Nanobody edits at the surface of a bacterial acetyltransferase

The target was a bacterial acetyltransferase, or one domain of it: MFDRSIRYHCVKEGELVIGSHTHVGAGTHVCARQSVLIGDNVLIAEHVTIRDQDHIFGPGLVTARSGFATAPIVIGNNVWCGAKVTVTKGVSIGDNAVIGANSVVTKDIPSEVVAAGNPAAVIREITSSNP

The starting binder was a nanobody (VHH): QVQLQESGGGLVQAGGSLRLSCAASGSVDSILYMGWYRQAPGKQREFVAISLTTTPFYAGSVKGRFTISRDNAKNTVYLQMNSLEPEDTAVYYCNVRADGQNYWGQGTQVTVSA

In silico complex, binder last:
Amino acid sequence: MFDRSIRYHCVKEGELVIGSHTHVGAGTHVCARQSVLIGDNVLIAEHVTIRDQDHIFGPGLVTARSGFATAPIVIGNNVWCGAKVTVTKGVSIGDNAVIGANSVVTKDIPSEVVAAGNPAAVIREITSSNP
Amino acid sequence: QVQLQESGGGLVQAGGSLRLSCAASGSVDSILYMGWYRQAPGKQREFVAISLTTTPFYAGSVKGRFTISRDNAKNTVYLQMNSLEPEDTAVYYCNVRADGQNYWGQGTQVTVSA
């Protein structure tokens, strides 16, 4: 039985860094064409997609043959990324952030906040423990 | 808008050390991370090191030889480069991420002679 539930795909020129004590859930895809940096003590739940690339598209282009645009992804320490989250190219997530399940993160998330939605937005600052 | 002041480059023999610094000014309250990329002649700009608040990330090629540190009170990042090799020769660019945007310094030449 192969562990087919988690996929790391780092192309030849790409950089993928995953810190200590970081957990990655089943069915999650982490794809690095340029760079994906994930810190320590991160909880990445199941079926998350983290990709630092988009296909290039535009007028007169055939998307499948137009290559990729890339931008680095940086995820800080002690981040909790809920199930079925998508993180798109160029996103940075600050330390201690919580990303709600099913969110699509297209812009930077500050440290020490809860963010959720499609597109993800800050819901609140983390100033006390959850109940 | 963020302005960057870089310093610390130069010529050094293999095995030597240099320390780079980069001070940020302007709209600094929203800085998420600070760090360095480098570009050797004929190559693409490549990741070297980033400090996210206090957490460092290093490219595999420099880990163990380079140390990044950050003085948040001064909005300044430092790169201590030890055990330098000729392959480290490049222009080093300060990088600051703030307000969803990347800011870049003008670059500092580091040359490591055999």

The site combined an exposed nonpolar patch on the target's strands (Val17, Leu37, Val74) with a polar rim that included Glu15, Asn77, Ser92 and Asp108. The nanobody met it with all three CDR loops and part of its framework. Numbering is sequential along each chain and follows no antibody scheme. All structures, gains, losses and neutral effects were computed rather than measured. Each mutant was made from the best design so far, called the template, and compared with it.

The first mutant, I50P/F57Y, altered CDR2, where Ile50 rested on target Leu37 and Phe57 covered Val17, Leu37, Ile38 and Gly39. It was predicted to impair binding severely, and no reliable pose emerged. Proline may have distorted the backbone, or the tyrosine hydroxyl may have suited the nonpolar patch poorly; the two effects could not be separated.

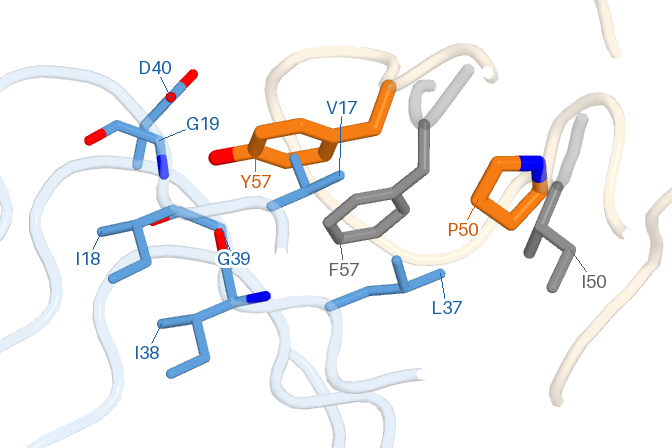
I50P/F57Y is laid onto the template's pose, with old side chains in gray, new ones in orange and target residues, including Val17 and Leu37, in blue. In every panel, a dashed line is a polar contact in that particular model; the text follows the consensus of the predictions, so the two can differ.

P56L replaced a CDR2 proline that had no stable contact with the target. The result was a predicted gain, and this mutant became the template. Leu56 made no stable contact either, but nearby Thr54 gained hydrogen bonds to target Asp95, and Thr55 bonded to the backbone of Asn77, while binder Leu52 left Gly76. Removing the proline probably let the loop settle against the polar rim.

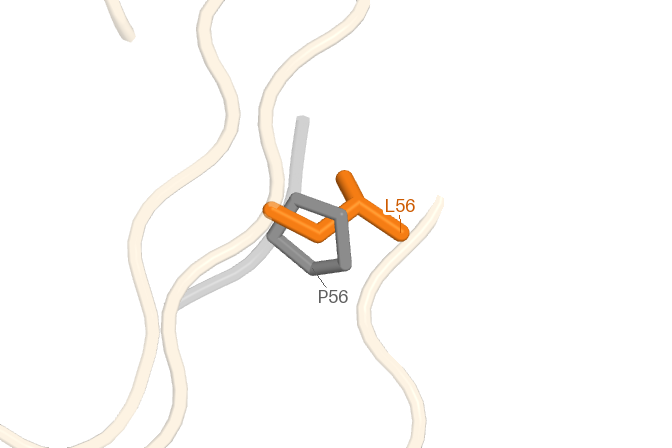
P56L is shown with no target residue near enough to be drawn.

T53E changed a CDR2 threonine that hydrogen-bonded to target Asp95. Predicted binding was essentially unchanged, and the edit was not kept. Glu53 bonded to target Ser111 but brought its negative charge close to Asp95, and binder Phe57 lost contact with Val17. The new bond may have roughly offset these costs.

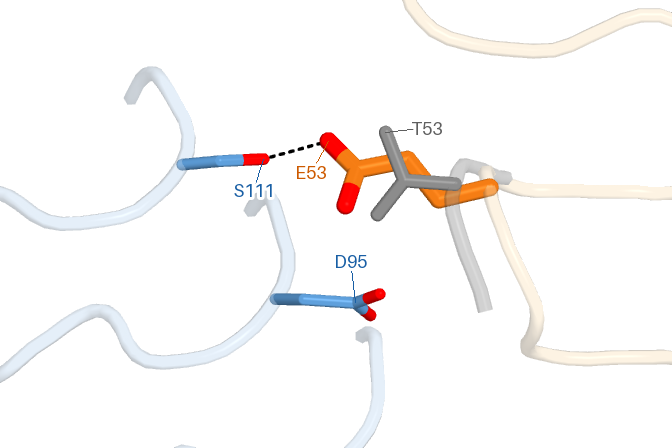
T53E is shown with target Asp95 and Ser111.

R97I/G100R altered CDR3, where Arg97 formed a salt bridge with target Asp108 and a hydrogen bond to the Gly90 backbone, and Gly100 grazed Asp108. This mutant was predicted to bind far worse. Ile97 lay against target Pro72 and Gly90, while Arg100 only brushed Lys107. Some contacts formed elsewhere, but CDR2 lost hydrogen bonds to Asp95 and Asn77. Those losses, the missing salt bridge or an arginine beside a lysine could each have contributed.

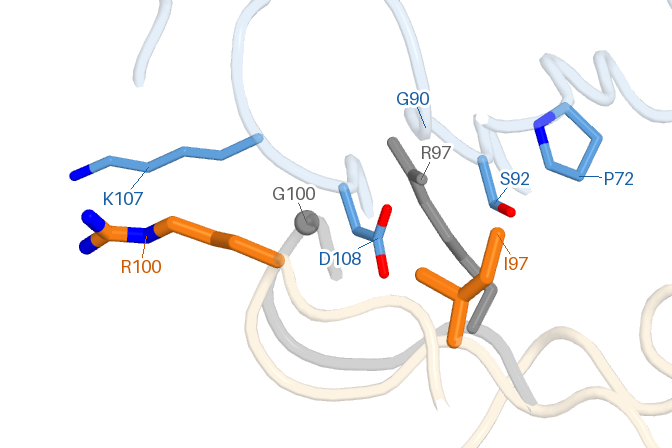
R97I/G100R is shown with target Pro72, Gly90, Lys107 and Asp108, the old binder laid onto the new pose.

F57I exchanged the CDR2 ring that now spanned target Val17, Leu37, Ile38, Gly39 and Val74 for a branched side chain. A predicted loss followed. Ile57 still reached Val17, Leu37 and Gly39 but not Ile38 or Val74, suggesting that nonpolar character alone could not replace the ring's breadth.

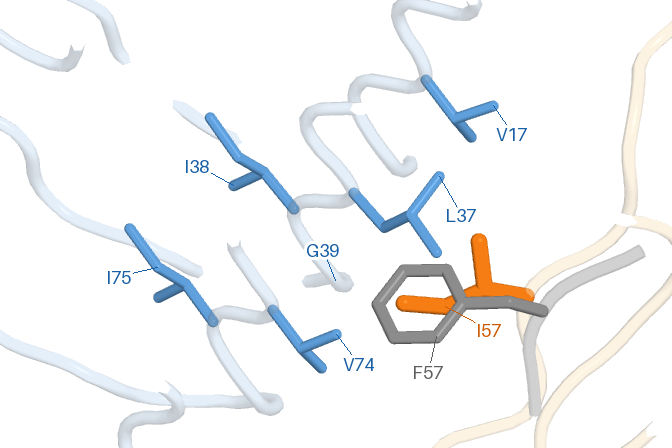
F57I is shown against target Val17, Leu37, Ile38, Gly39 and Val74.

F57V put valine in place of the same phenylalanine on the strand patch. The predicted loss was large, and the nanobody could not be placed with confidence. Valine is shorter than isoleucine and probably left still more of the patch uncovered.

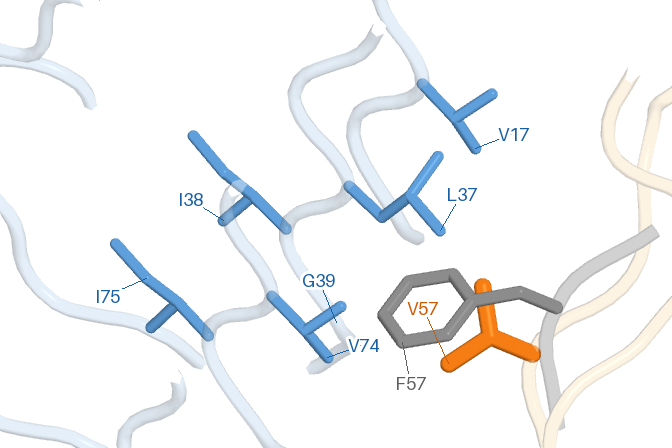
F57V is shown with target Val17, Leu37, Ile38, Gly39 and Val74.

G100W placed tryptophan at the CDR3 glycine that lightly touched target Asp108. It was predicted to impair binding. Trp100 lay against Asp108 and Pro110, and the framework gained contacts, but binder Leu32 left Ser92, and Leu52 and the Thr54 backbone left Asp95. Accommodating the bulky ring may have drawn the other loops away.

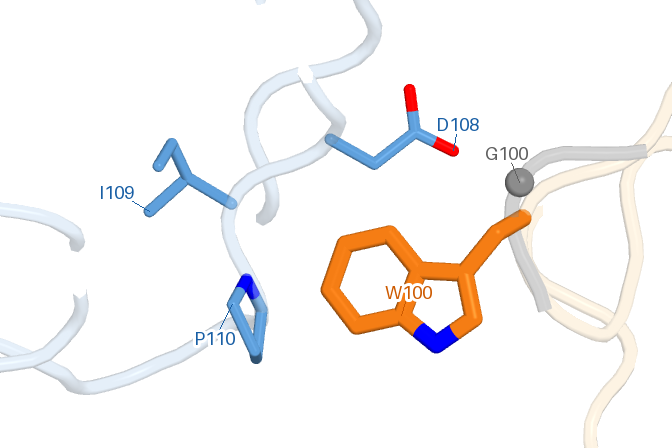
G100W is shown with target Asp108, Ile109 and Pro110.

V28T/D29S changed two CDR1 residues that made no lasting contact with the target. The predicted effect was neutral, so the template was retained. Neither new residue engaged the target, consistent with these positions lying outside the interface.

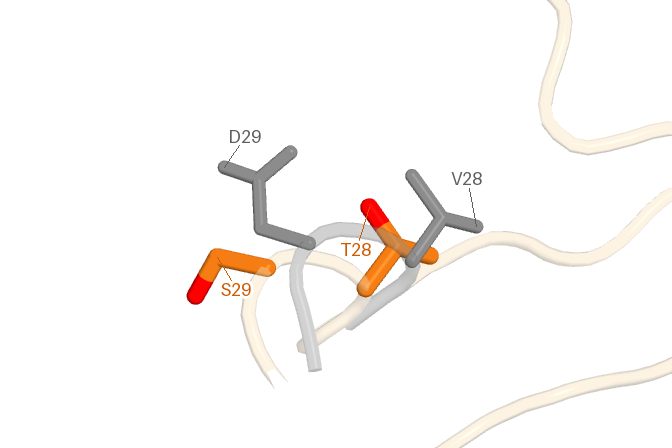
V28T/D29S is shown with no target residue within drawing distance.

R97T replaced the CDR3 arginine that paired with target Asp108 and bonded to the Gly90 backbone. The mutant was predicted to bind better and became the template. The pose shifted: Thr97 and binder Tyr33 settled on target Pro72, and framework Tyr37 engaged Gln34, while Leu52 and Thr54 released Asp95. The small side chain apparently allowed a different seating that more than repaid the lost salt bridge.

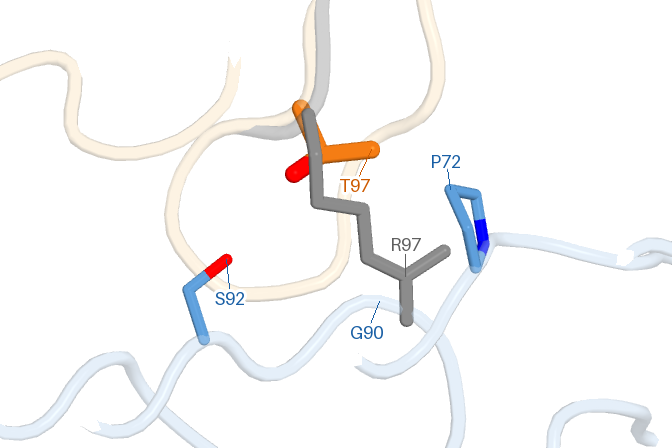
R97T is shown with target Pro72, Gly90 and Ser92, the old binder laid onto the new pose.

N102D altered a CDR3 asparagine that, in this template, hydrogen-bonded to target Gln34 and the Thr70 backbone and touched Ala71. It was predicted to impair binding greatly. Asp102 kept only the Ala71 contact, and binder Tyr37 and Asn95 also lost their bonds to Gln34. Aspartate has asparagine's shape but lacks its hydrogen-bond donor, which probably undid this polar network.

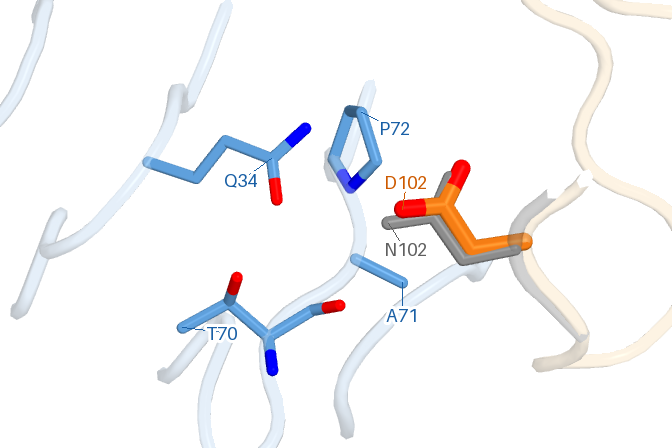
N102D is shown with target Gln34, Thr70, Ala71 and Pro72.

L52F/T97R enlarged CDR2 Leu52, which touched target Val74, and restored arginine where Thr97 rested on Pro72. The pair was predicted to improve binding and was carried forward. Phe52 spread over target Val74, Gly76, Ile93 and Gly94, Arg97 regained its links to Gly90 and Asp108, and binder Thr53 bonded to Asp95. Only L52F distinguished this design from the earlier P56L template, already surpassed, so the ring appeared beneficial, probably by covering the flat surface at the glycines. Whether arginine was preferable to threonine alongside Phe52 was not tested.

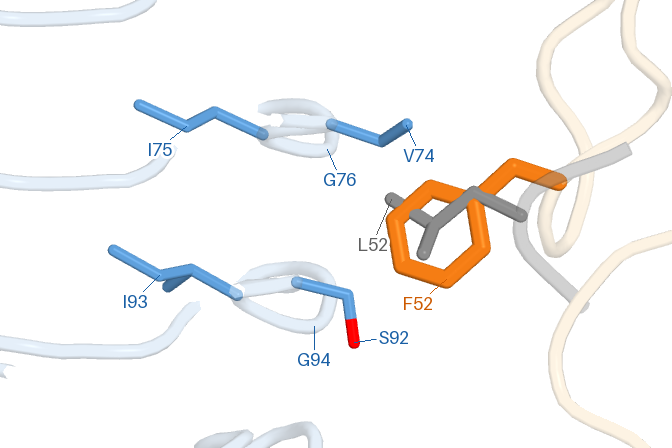
L52F is shown with target Val74, Gly76, Ile93 and Gly94.

Y33W/A59H changed CDR1 Tyr33, which lay on target Val74, and CDR2 Ala59, which skimmed Glu15. The mutant was predicted to bind worse. Trp33 kept Val74 and bonded to Ser92, and His59 bonded to Glu15, but the backbone of binder Gly60 lost its own bond to Glu15. That exchange may have been unfavorable, although neither edit was tested alone.

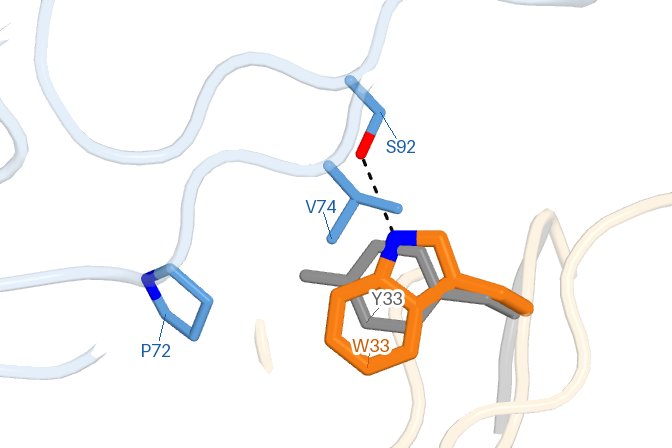
Y33W is shown with target Pro72, Val74 and Ser92.

F57M/A59Y replaced the phenylalanine on the strand patch and the alanine at the edge of target Glu15. The outcome was a predicted loss. Met57 held Leu37, Ile38 and Gly39 but missed Val17 and Val74. Tyr59 leaned on Glu15, and framework Glu46 came close to that same acid. Reduced coverage would fit the other edits at position 57, but charge repulsion or the added tyrosine could also have mattered.

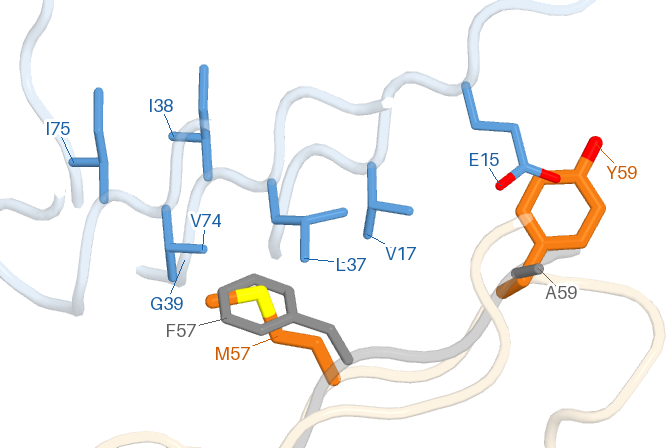
F57M/A59Y is shown with target Glu15, Val17, Leu37 and Val74.

R97N substituted a short neutral amide for the arginine linked to target Gly90 and Asp108. It was predicted to impair binding. Asn97 hydrogen-bonded to Asp108, but the salt bridge and Gly90 bond were gone, and binder Leu32 and Phe52 lost Asp108 and Ile93, respectively. Unlike threonine in the earlier template, asparagine seemed to give up the arginine's contacts without finding a compensating pose.

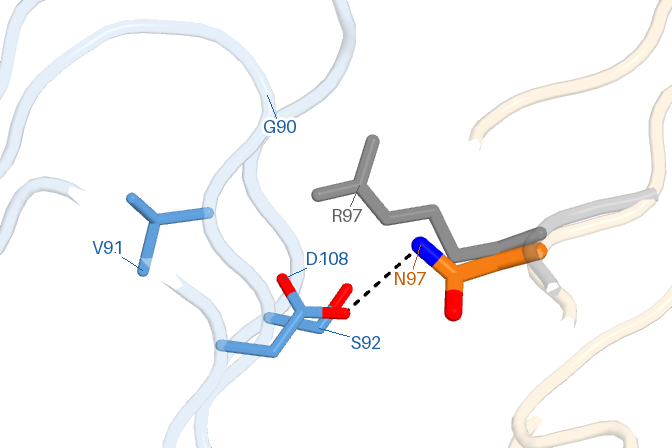
R97N is shown with target Gly90, Val91, Ser92 and Asp108.

Y33L put leucine in place of the CDR1 tyrosine resting on target Val74. This mutant was predicted to bind much worse. Leu33 still touched Val74 and no other contact changed, so the contacts did not explain the result.

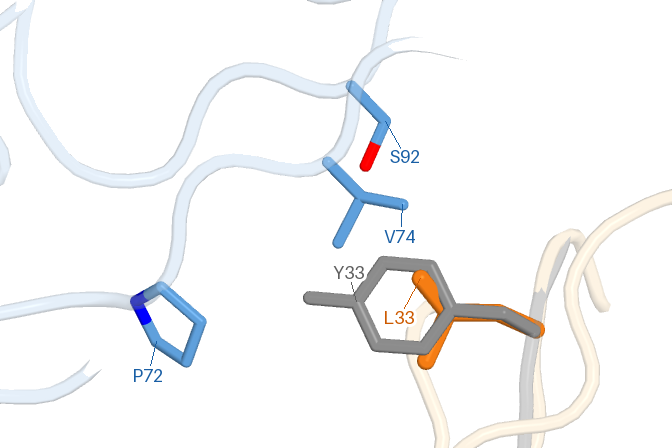
Y33L is shown with target Pro72, Val74 and Ser92.

L32H changed the CDR1 leucine that lay against target Asp108. A large predicted loss resulted. His32 found no stable contact, and binder Arg97 traded its salt bridge with Asp108 for bonds to Ser92 and the Pro72 backbone. Leucine may have helped to position that charge pair and shield it from water.

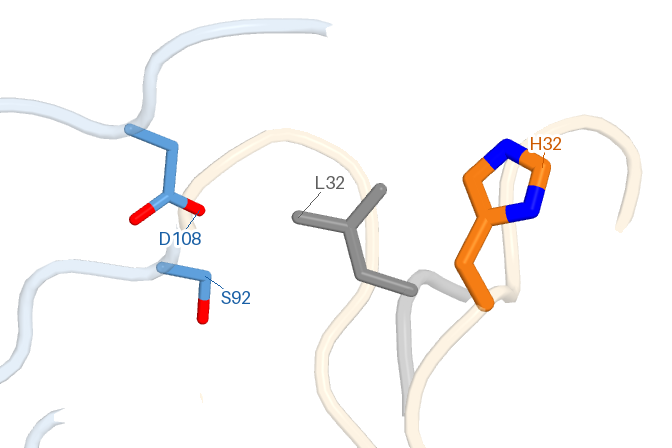
L32H is shown with target Ser92 and Asp108.

The best design carried L52F/P56L, with position 97 returned to its original arginine. It had a confidently modelled interface and was predicted to bind far better than the starting nanobody.

Its sequence was: QVQLQESGGGLVQAGGSLRLSCAASGSVDSILYMGWYRQAPGKQREFVAISFTTTLFYAGSVKGRFTISRDNAKNTVYLQMNSLEPEDTAVYYCNVRADGQNYWGQGTQVTVSA

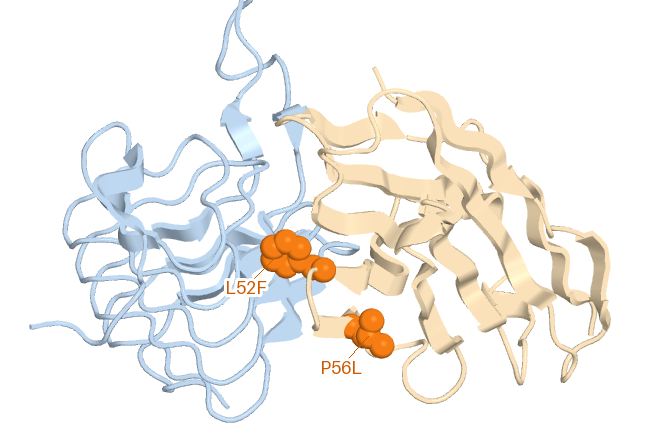
The final complex is shown with the target in pale blue, the binder in pale orange and the changed side chains, Phe52 and Leu56, as orange spheres.

Overall, the predictions favored a binder that covered the target's nonpolar strand surface with broad rings: Phe57 over Val17, Leu37 and their neighbors, Phe52 over Val74, Gly76, Ile93 and Gly94, and Tyr33 on Val74. Binder Phe47 and Ile50 added packing on Leu37. Leucine was preferred to proline at position 56, apparently through its effect on the loop. At the rim, the favored design offered hydrogen bonds from Thr53 to target Asp95, Thr55 to Asn77, Tyr37 to Ser35 and the Gly60 backbone to Glu15. It met target Asp108 with Arg97 and nonpolar Leu32, although threonine at 97 was favored in a shifted pose before Phe52 was introduced.

The predictions argued against aliphatic replacements for the rings at 33 and 57, histidine at 32, asparagine at 97, tryptophan at 100 and, in the shifted pose, aspartate at 102. Proline at 50 and larger residues at 59 were disfavored only as parts of paired edits. New contacts at the rim generally brought no predicted gain when they displaced established ones.